An arginine on one strand of the target lies in the midst of the binding site, where loops from both chains of an antibody Fv meet it. The target is a PKD domain-containing protein from Nocardioidaceae. Every structure and effect described here is computed, and none has been confirmed by experiment.

Target sequence: MTPGLVLTALRRIGLPALEAHTQPADKTLVNFATIFYTDPQPFARTLTLLGRRVQVQARPASYTWHYGDGTSTTTATPGAPYPAKDVTHSYTDAHITVQASVDATYTARFRVGNGGWQDIADTVTITGPGSALRISEATAVLSGDY

Starting Fv: VH: QVQLQESGPGLVKPSETLSLTCTVSGFSVSRFNWHWVRQAPGKGLEWLGVILFEETTVYNTPFTSRLTISVDTSKNQFSLKLSSVTAADTAVYYCAREEDIFALHWGQGTLVTVSS VL: EIVLTQSPDFQSVTPKEKVTITCRASQSVSKFLHWYQQKPDQSPKLLIKHASRLESGIPSRFSGSGSGTDFTLTINSLEAEDAATYYCQQNFKYPYTFGQGTKLEIK

Predicted starting complex, target first:
């Protein structure tokens, strides 16, 4: 049982893809610090590989945020909703809809039968689906319109 | 073979904490993922949460503030605590063992009634 | 959250007939879908794991198929003892979820 075989099995199973969430949801303003976060999924499973029981753990070690405006950042945290501001992004172009997403890079370890844990040196990056986010601009209003 | 025995009080007063224990025989509690699932009378199955084999817990969203799942390796048991119960928490509670390919093997269930 | 929708909710069936129950997931669960049988006043019993693997001790008249979002449980020649409620369950992504159930009764 090798780390490479376990990684191949993980790629075939598919580690969880993460959704990017924003606050405000669905629509934000240009030059507003939009909060980004995701809900990481722990992976702790027992698999049968080559007729043997293999316990596998995988967790996201880093998050690459694609803001949909051609920019990206990588963080060690999944972000958090308000009042946290761990991951934020401000858009400069209004009147567009972007597709924001987050990729999770997983690290993993495994054990065979009653054996000890073995770390897997290579990682697995899972691309996340796009979430639509409209970028609007604050508009001055006439007196009496609020 | 899964040998799981739920135990705990069958009656709990509103606003109190529901507390159940699942005693595991034939398997080490530290080597598997352990689930709690409930079923209100005449209703479907509702997944409450899991404790993973390194004691990480995952709870279903409605229960994240009220639910605690824990393991006692010395007694080969895992437990559930659900705080601030109401009549809506009246259900049969099942413990379950997750096996390979992640399927569940169920205990026999225990009815818990929340009533004044 | 991945929603599982079973069809039908209820079916009255004649013994010896073929019964088909479907489960549709709101997003892909790969093959991590399992089928349970629950008789009145009993705990759920595993029938089919990983979409199509028959659990040990389950009669061969039960079979499962599917991958991704569309799954089927088939009972090829219904027996009277198969009157029960059937649930699909996904354990691909937390939170784990169950279908609403399909109740089979014997005519």
């Amino acid at each position: 049982m090798t780390p490479g075989l376990v990684l191949t099995a993980l790629r075939r199973i598919g580690l969880p893809a993460l959704e990017a969430h924003t606050q405000p949801a669905d629509k934000t303003l240009v030059n507003f610090a939009t909060i980004f976060y995701t809900d990481p999924q722990p992976f702790a499973r027992t698999l049968t590989l080559l007729g043997r029981r293999v316990q596998v753990q995988a967790r996201p070690a880093s998050y690459t945020w694609h803001y949909g405006d051609g920019t990206s950042t990588t963080t060690a945290t999944p972000g958090a909703p308000y009042p946290a501001k761990d991951v934020t992004h401000s858009y400069t172009d209004a009147h567009i809809t972007v597709q924001a997403s987050v990729d999770a890079t997983y690290t993993a370890r495994f054990r065979v039968g009653n054996g000890g844990w073995q770390d897997i040196a290579d990682t697995v990056t899972i691309t996340g689906p796009g979430s639509a986010l409209r970028i609007s601009e604050a508009t001055a209003v006439l007196s009496g319109d609020y | 073979q899964v040998q799981l025995q739920e135990s705990g009080p069958g009656l709990v007063k509103p606003s109190e904490t529901l507390s159940l224990t699942c005693t595991v025989s034939g398997f080490s509690v530290s080597r598997f993922n352990w689930h709690w699932v409930r079923q209100a009378p005449g209703k479907g199955l509702e997944w409450l949460g899991v404790i993973l084999f390194e004691e990480t817990t995952v709870y279903n969203t409605p229960f994240t503030s009220r639910l605690t799942i824990s393991v006692d390796t010395s007694k080969n048991q895992f437990s559930l605590k659900l705080s601030s119960v109401t009549a809506a928490d009246t259900a049969v509670y099942y413990c379950a063992r997750e096996e390979d390919i992640f399927a569940l093997h169920w205990g026999q269930g225990t009815l818990v009634t929340v009533s004044s | 959250e991945i929603v599982l929708t079973q069809s039908p909710d209820f079916q009255s069936v004649t013994p010896k007939e073929k019964v088909t129950i479907t489960c549709r997931a709101s997003q892909s669960v790969s093959k991590f879908l399992h089928w349970y049988q629950q008789k009145p006043d009993q705990s759920p019993k595993l029938l089919i794991k990983h979409a199509s693997r028959l659990e040990s001790g389950i009669p061969s008249r039960f079979s499962g198929s599917g991958s991704g979002t569309d799954f089927t449980l088939t009972i090829n020649s219904l027996e009277a003892e198969d009157a029960a409620t059937y649930y699909c369950q996904q354990n691909f992504k937390y939170p784990y979820t169950f279908g609403q159930g399909t109740k089979l009764e014997i005519k």

Numbering is sequential along each chain and follows no antibody convention. The arginine is target R45, which at the start forms a salt bridge with heavy-chain E98 and hydrogen bonds with the light chain. Each mutant is compared with the parent sequence, meaning the best design at that point.

The first mutant carries heavy-chain F53I in CDR-H2, where the phenylalanine nestles against target A44, R45, Q55, Q57 and W117. F53I seems to diminish predicted affinity sharply, and the parent sequence stands. The mutant cannot be placed on the target with confidence. A shorter, beta-branched side chain probably fails to cover the broad surface that the ring spans.

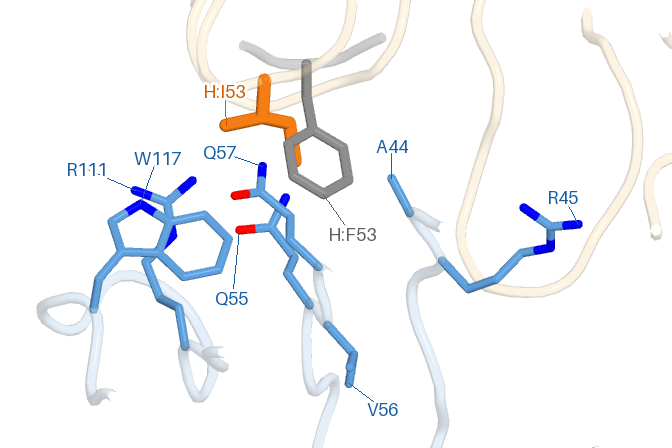
Heavy-chain F53I near target A44, R45, Q55, Q57 and W117, with the old side chain in gray, the new one in orange and target residues in blue. Only one of the repeated predictions is pictured each time, with dashes for its possible hydrogen bonds; only those that persist from model to model count as bonds in the text.

Heavy-chain F102G in CDR-H3 comes together with light-chain F32N in CDR-L1. The heavy-chain ring lies against target R45 and L47, and the light-chain ring against target I13. Variant F102G/F32N, modelled against the target: a gain in affinity. It becomes the parent sequence. The glycine makes no lasting contact, while the asparagine hydrogen-bonds to the backbone of target I13. Elsewhere, heavy-chain R31 trades packing against target R111 for a hydrogen bond to target N114, and light-chain K93 leaves target Q41. The new polar contacts may help, as may the removal of bulk, but neither substitution can be credited alone.

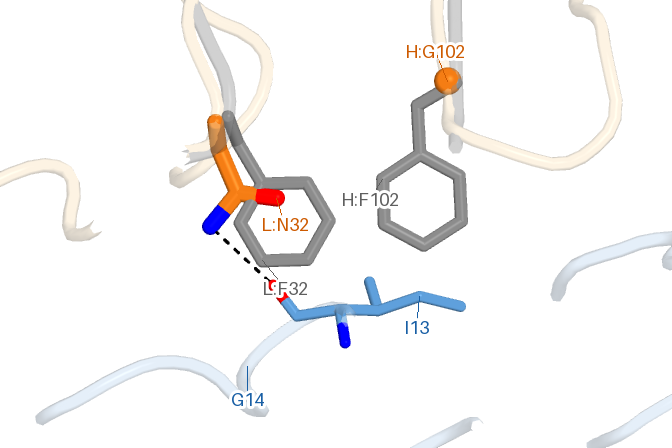
Heavy-chain F102G and light-chain F32N with target I13 and G14, the old binder laid onto the new pose.

Light-chain R53E reverses a CDR-L2 charge that sits near the likewise positive target R12. Annotation for R53E: roughly affinity-neutral in the prediction, so it is not kept. The glutamate finds no stable partner, and heavy-chain R31 loses its hydrogen bond to target N114. Any relief of repulsion appears to be small or offset.

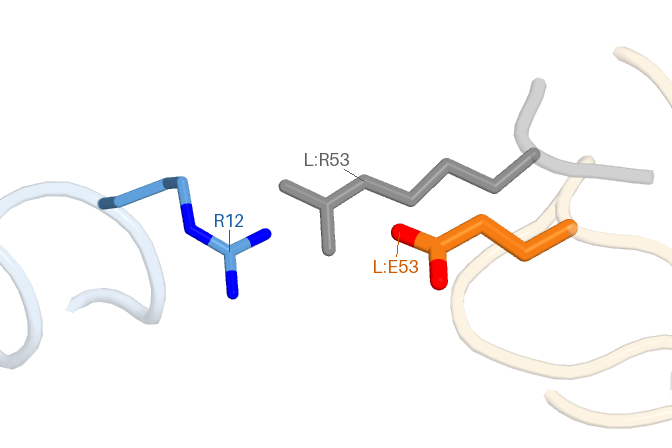
Light-chain R53E beside target R12.

Light-chain Y94R alters a CDR-L3 tyrosine that rests against target Q41 and hydrogen-bonds to it through its own backbone. Y94R is predicted to weaken binding greatly, and the tyrosine stays. No reliable complex emerges. A flexible, charged side chain may be a poor replacement for the ring, particularly with the positive target R45 nearby.

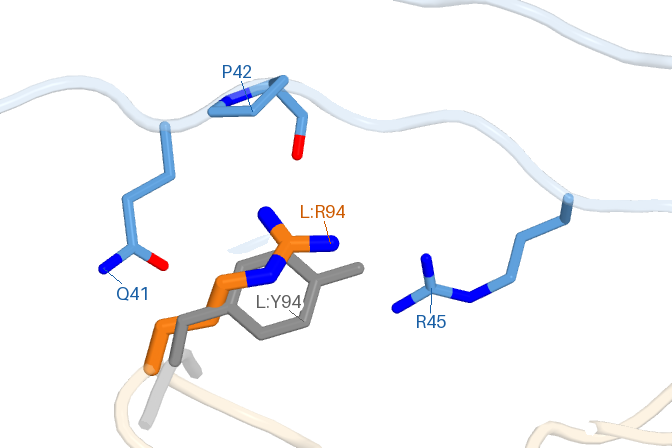
Light-chain Y94R laid onto the parent's pose, with target Q41, P42 and R45.

Heavy-chain E98W replaces the CDR-H3 glutamate that pairs with target R45. E98W seems to diminish computed affinity by a wide margin and is dropped. The binding pose becomes uncertain. Loss of the salt bridge is a likely cause, though crowding by the large indole could also contribute.

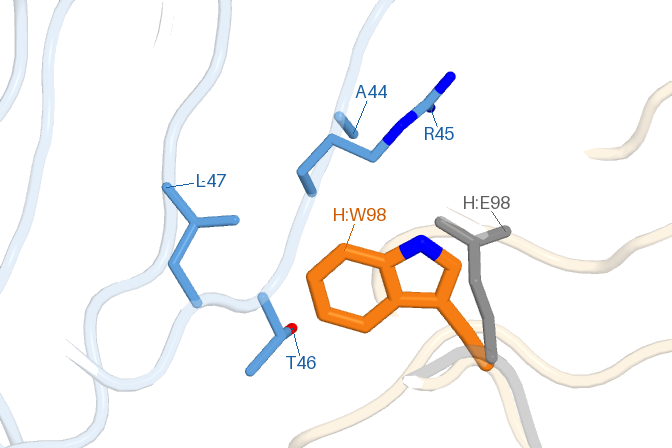
Heavy-chain E98W laid onto the parent's pose, with target A44, R45, T46 and L47.

Heavy-chain D100G removes a CDR-H3 side chain that, in the current parent, leans on target L47. Variant D100G, modelled against the target: a loss in affinity. The aspartate is retained. The glycine backbone hydrogen-bonds to target R45 and to the backbone of target T46, and heavy-chain T56 comes to rest on target P42. These additions apparently do not repay the lost side-chain packing, or the cost of ordering a more flexible loop.

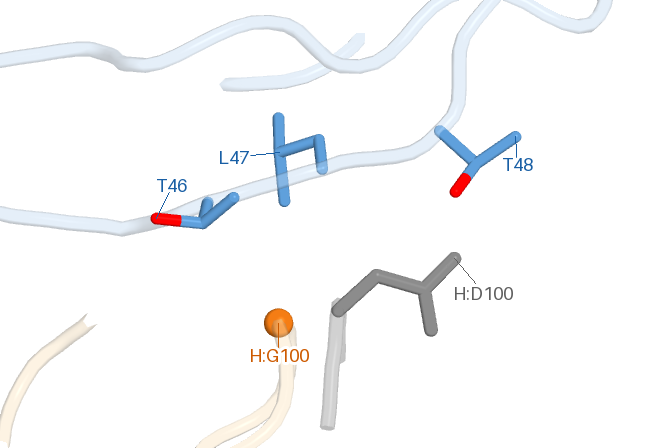
Heavy-chain D100G alongside target T46, L47 and T48.

Heavy-chain R31D reverses a charge in CDR-H1. The arginine hydrogen-bonds to target N114, and its backbone to target T46. Annotation for R31D: predicted to be affinity-enhancing, and it joins the parent sequence. The aspartate packs against target R53 and forms a salt bridge with it, while its backbone holds target T46 and now also Q55. Heavy-chain T56 gains contact with target P42. With target R53 and R111 both close, this patch is positive, which probably explains why an acid suits it better.

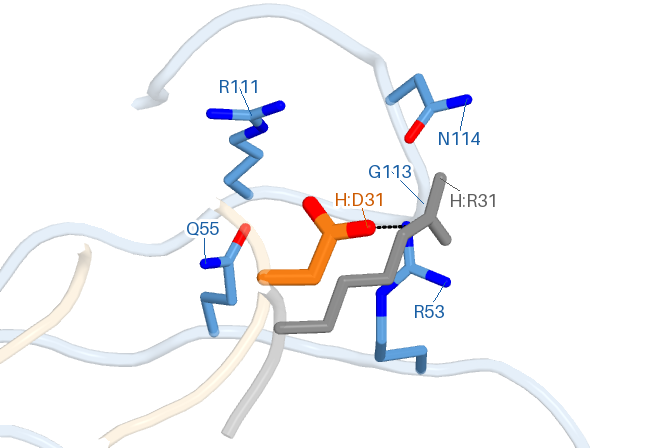
Heavy-chain R31D among target R53, Q55, R111 and N114.

The next mutant combines heavy-chain E99Y with light-chain Y94S. The CDR-H3 glutamate only grazes target T46, and the tyrosine has its packing and backbone hydrogen bond with target Q41. The pair is predicted to weaken binding severely, and neither is carried forward. There is no trustworthy pose to inspect. Losing the light-chain ring is a plausible cause, given Y94R, but the added heavy-chain bulk may share the blame.

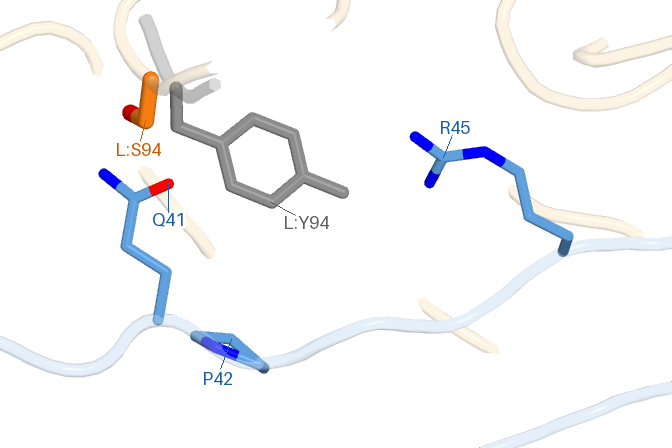
Light-chain Y94S laid onto the parent's pose, with target Q41, P42 and R45.

Light-chain N32K changes the asparagine that bonds to the backbone of target I13. N32K seems to leave predicted affinity about intact, and the parent keeps its asparagine. The lysine reaches the backbone of target G14 instead. Heavy-chain D100 exchanges a bond to the target T48 backbone for one from its own backbone to target R45. Heavy-chain I101 parts from target I13, and the backbone of light-chain N91 from target R45. Either hydrogen-bond donor seems able to serve this stretch of target backbone.

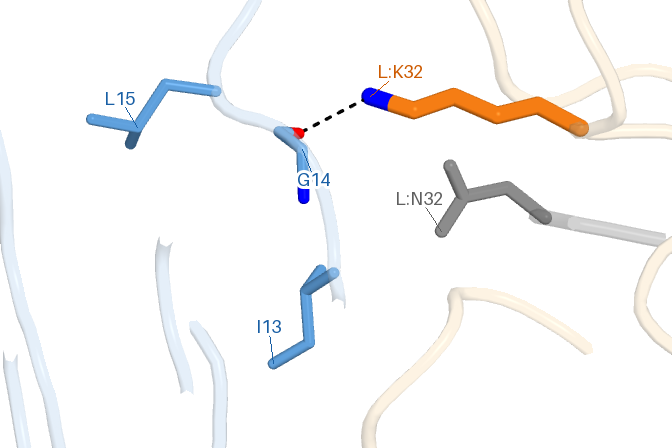
Light-chain N32K next to target I13, G14 and L15.

Light-chain Y94M puts methionine in place of the tyrosine lying against target Q41. Variant Y94M, modelled against the target: a loss in affinity, so the parent is unchanged. Methionine preserves both the packing and the backbone bond to target Q41, although heavy-chain D100 slips off target L47. The local contacts do not explain the loss. Together with the arginine and serine mutants, it suggests that the rigid shape of tyrosine matters.

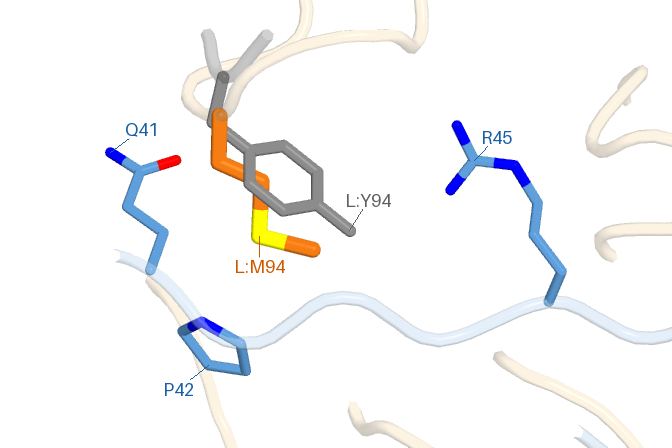
Light-chain Y94M near target Q41, P42 and R45.

Heavy-chain I101L shifts the branch point of a CDR-H3 side chain touching target I13. Annotation for I101L: close to affinity-neutral as computed, and not adopted. Leucine has no persistent contact with the target, and heavy-chain D100 loses its bond to the target T48 backbone. Both lost contacts therefore look dispensable.

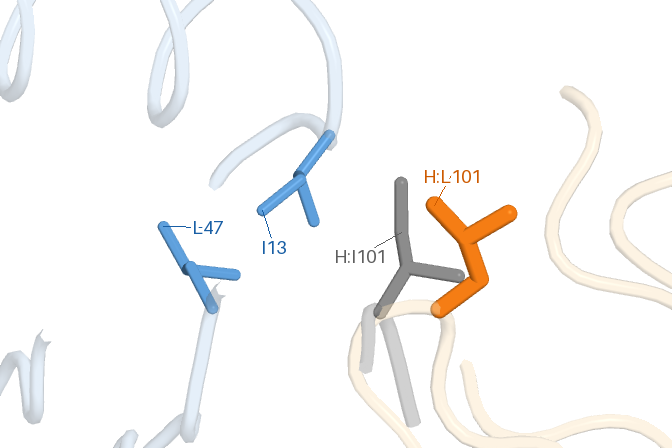
Heavy-chain I101L with target I13 and L47.

Light-chain F92Y adds a hydroxyl to a CDR-L3 ring that sits on target P16. F92Y improves predicted binding and enters the parent sequence. The tyrosine stays on the proline and adds a hydrogen bond to the backbone of target A17. The benefit probably comes from satisfying a polar group in this target loop at no cost in packing.

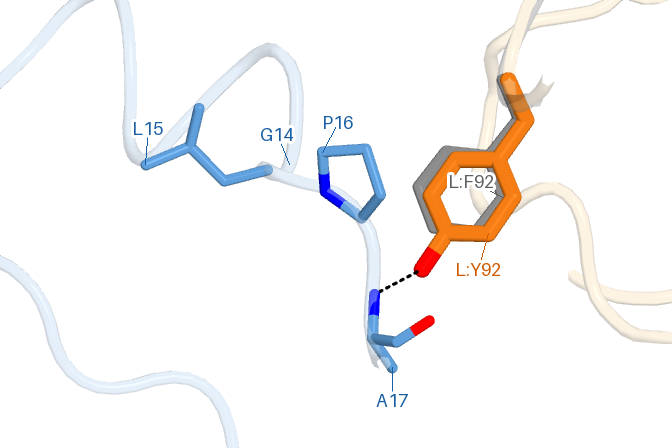
Light-chain F92Y beside target G14, L15, P16 and A17.

Heavy-chain D100E lengthens the acid that now contacts target L47 and bonds to the backbone of target T48. D100E seems to leave modelled affinity essentially intact, and aspartate remains. Glutamate keeps the packing but gives up the hydrogen bond. Set beside the glycine mutant, this suggests that having a side chain against target L47 matters more than that bond.

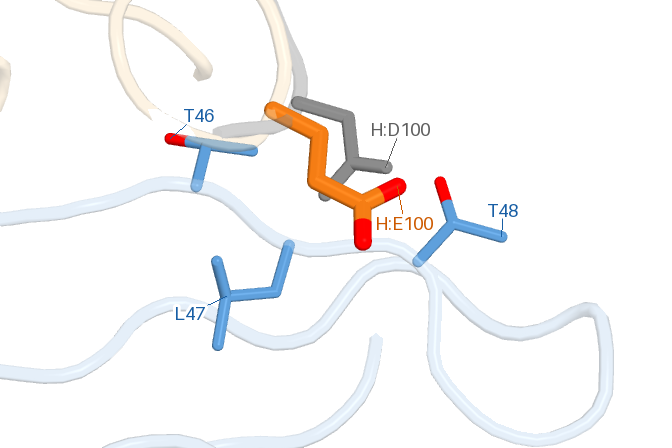
Heavy-chain D100E alongside target T46, L47 and T48.

Heavy-chain E54D shortens a CDR-H2 acid that has no regular partner on the target in the current parent. Variant E54D, modelled against the target: a gain in affinity. This mutant becomes the parent sequence. The aspartate hydrogen-bonds to target Q57. Since the charge is unchanged, the likely advantage is a shorter, less mobile side chain that holds its carboxylate near the glutamine.

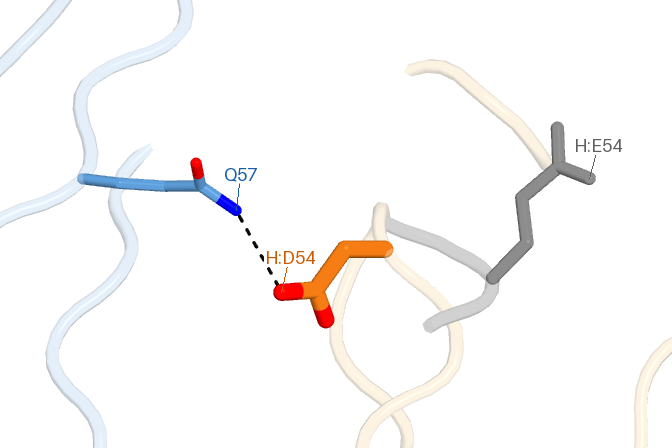
Heavy-chain E54D next to target Q57.

Heavy-chain T56W and E98T are made together. The CDR-H2 threonine touches target P42, and the glutamate forms the salt bridge with target R45. The combination is expected to weaken binding and is set aside. Tryptophan still lies on target P42, now joined by heavy-chain L52, but the new threonine does not hold on to the target. The missing salt bridge is the likelier cause, in line with E98W, although T56W is not tested alone.

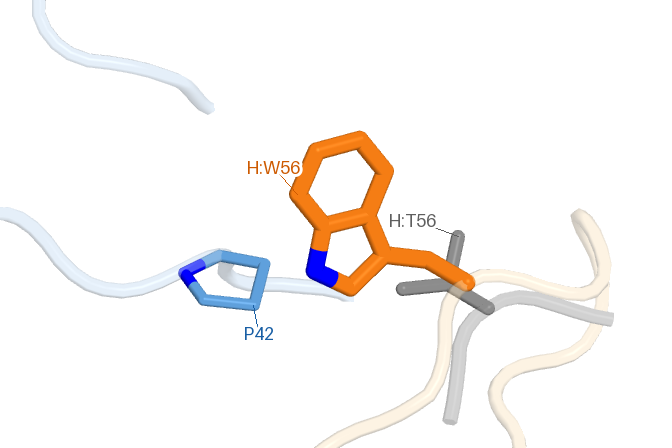
Heavy-chain T56W beside target P42.

Heavy-chain F32Y adds a hydroxyl to the CDR-H1 ring resting on target T46. Annotation for F32Y: predicted to be about affinity-neutral, so phenylalanine stays. Tyrosine keeps that contact and also reaches target R53. Its hydroxyl gains no hydrogen bond to the target, which may be why the extra reach brings no clear benefit.

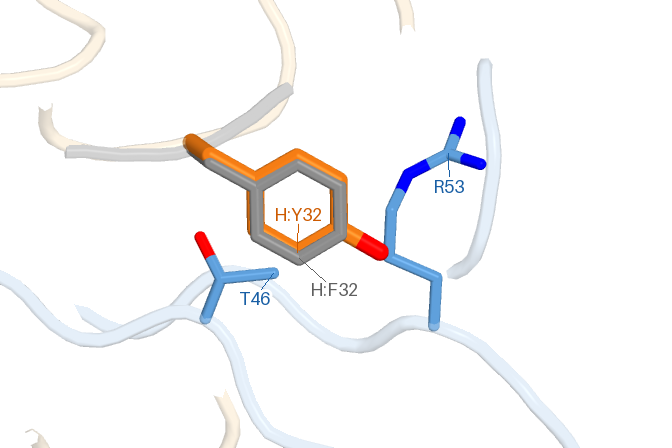
Heavy-chain F32Y with target T46 and R53.

Heavy-chain E99D shortens the glutamate that just brushes target T46. E99D has no appreciable effect on predicted binding and is not retained. Aspartate makes the same glancing contact, so the length of this acid appears to matter little.

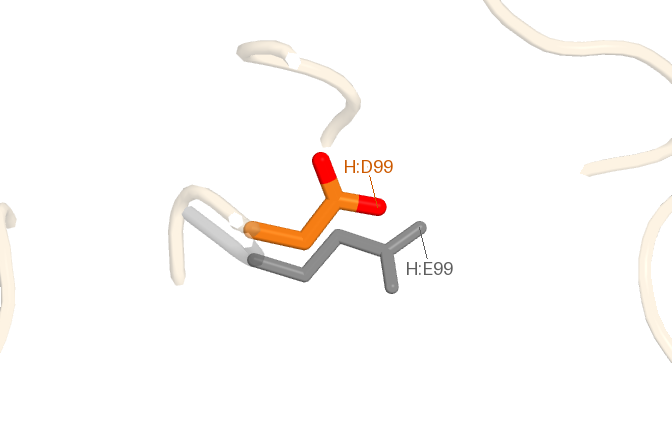
Heavy-chain E99D, with no target residue close enough to be drawn.

The best design of the series carries heavy-chain R31D, E54D and F102G with light-chain F32N and F92Y. Its predicted binding is far better than that of the starting Fv, and its interface is modelled with confidence.

Final Fv: VH: QVQLQESGPGLVKPSETLSLTCTVSGFSVSDFNWHWVRQAPGKGLEWLGVILFDETTVYNTPFTSRLTISVDTSKNQFSLKLSSVTAADTAVYYCAREEDIGALHWGQGTLVTVSS VL: EIVLTQSPDFQSVTPKEKVTITCRASQSVSKNLHWYQQKPDQSPKLLIKHASRLESGIPSRFSGSGSGTDFTLTINSLEAEDAATYYCQQNYKYPYTFGQGTKLEIK

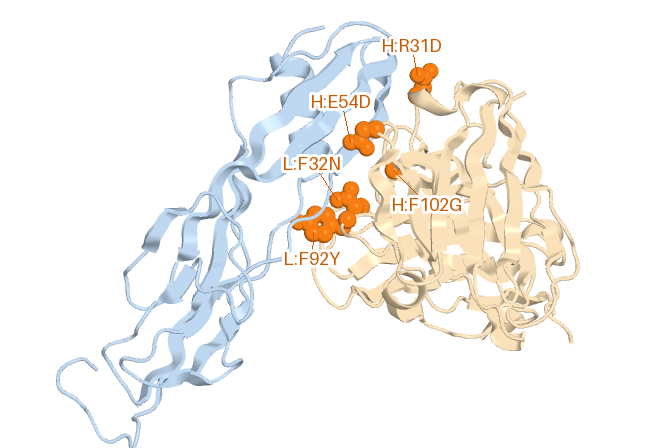
The whole final complex, with the target in pale blue, the binder in pale orange and the side chains that differ from the start as orange spheres.

Against this target, the predictions favor an interface built on a phenylalanine at heavy-chain 53 spanning the strand surface beside target W117, a glutamate at heavy-chain 98 paired with target R45, and a tyrosine at light-chain 94 against target Q41. Around these they favor aspartate at heavy-chain 31 for target R53, aspartate at heavy-chain 54 for target Q57, and either acid at heavy-chain 100 to lie on target L47. The target backbone from I13 to A17 appears to suit hydrogen-bond donors: tyrosine at light-chain 92, and asparagine or lysine at light-chain 32, where the evidence comes only from designs that also have glycine at heavy-chain 102.

The predictions disfavor exchanging the rings at heavy-chain 53 and light-chain 94 for non-aromatic side chains, taking the acid away from target R45, placing arginine at heavy-chain 31 by the target's positive patch, and cutting heavy-chain 100 back to glycine. They show little to gain or lose from conservative substitutions at heavy-chain 32, 99 and 101, or from reversing the charge at light-chain 53.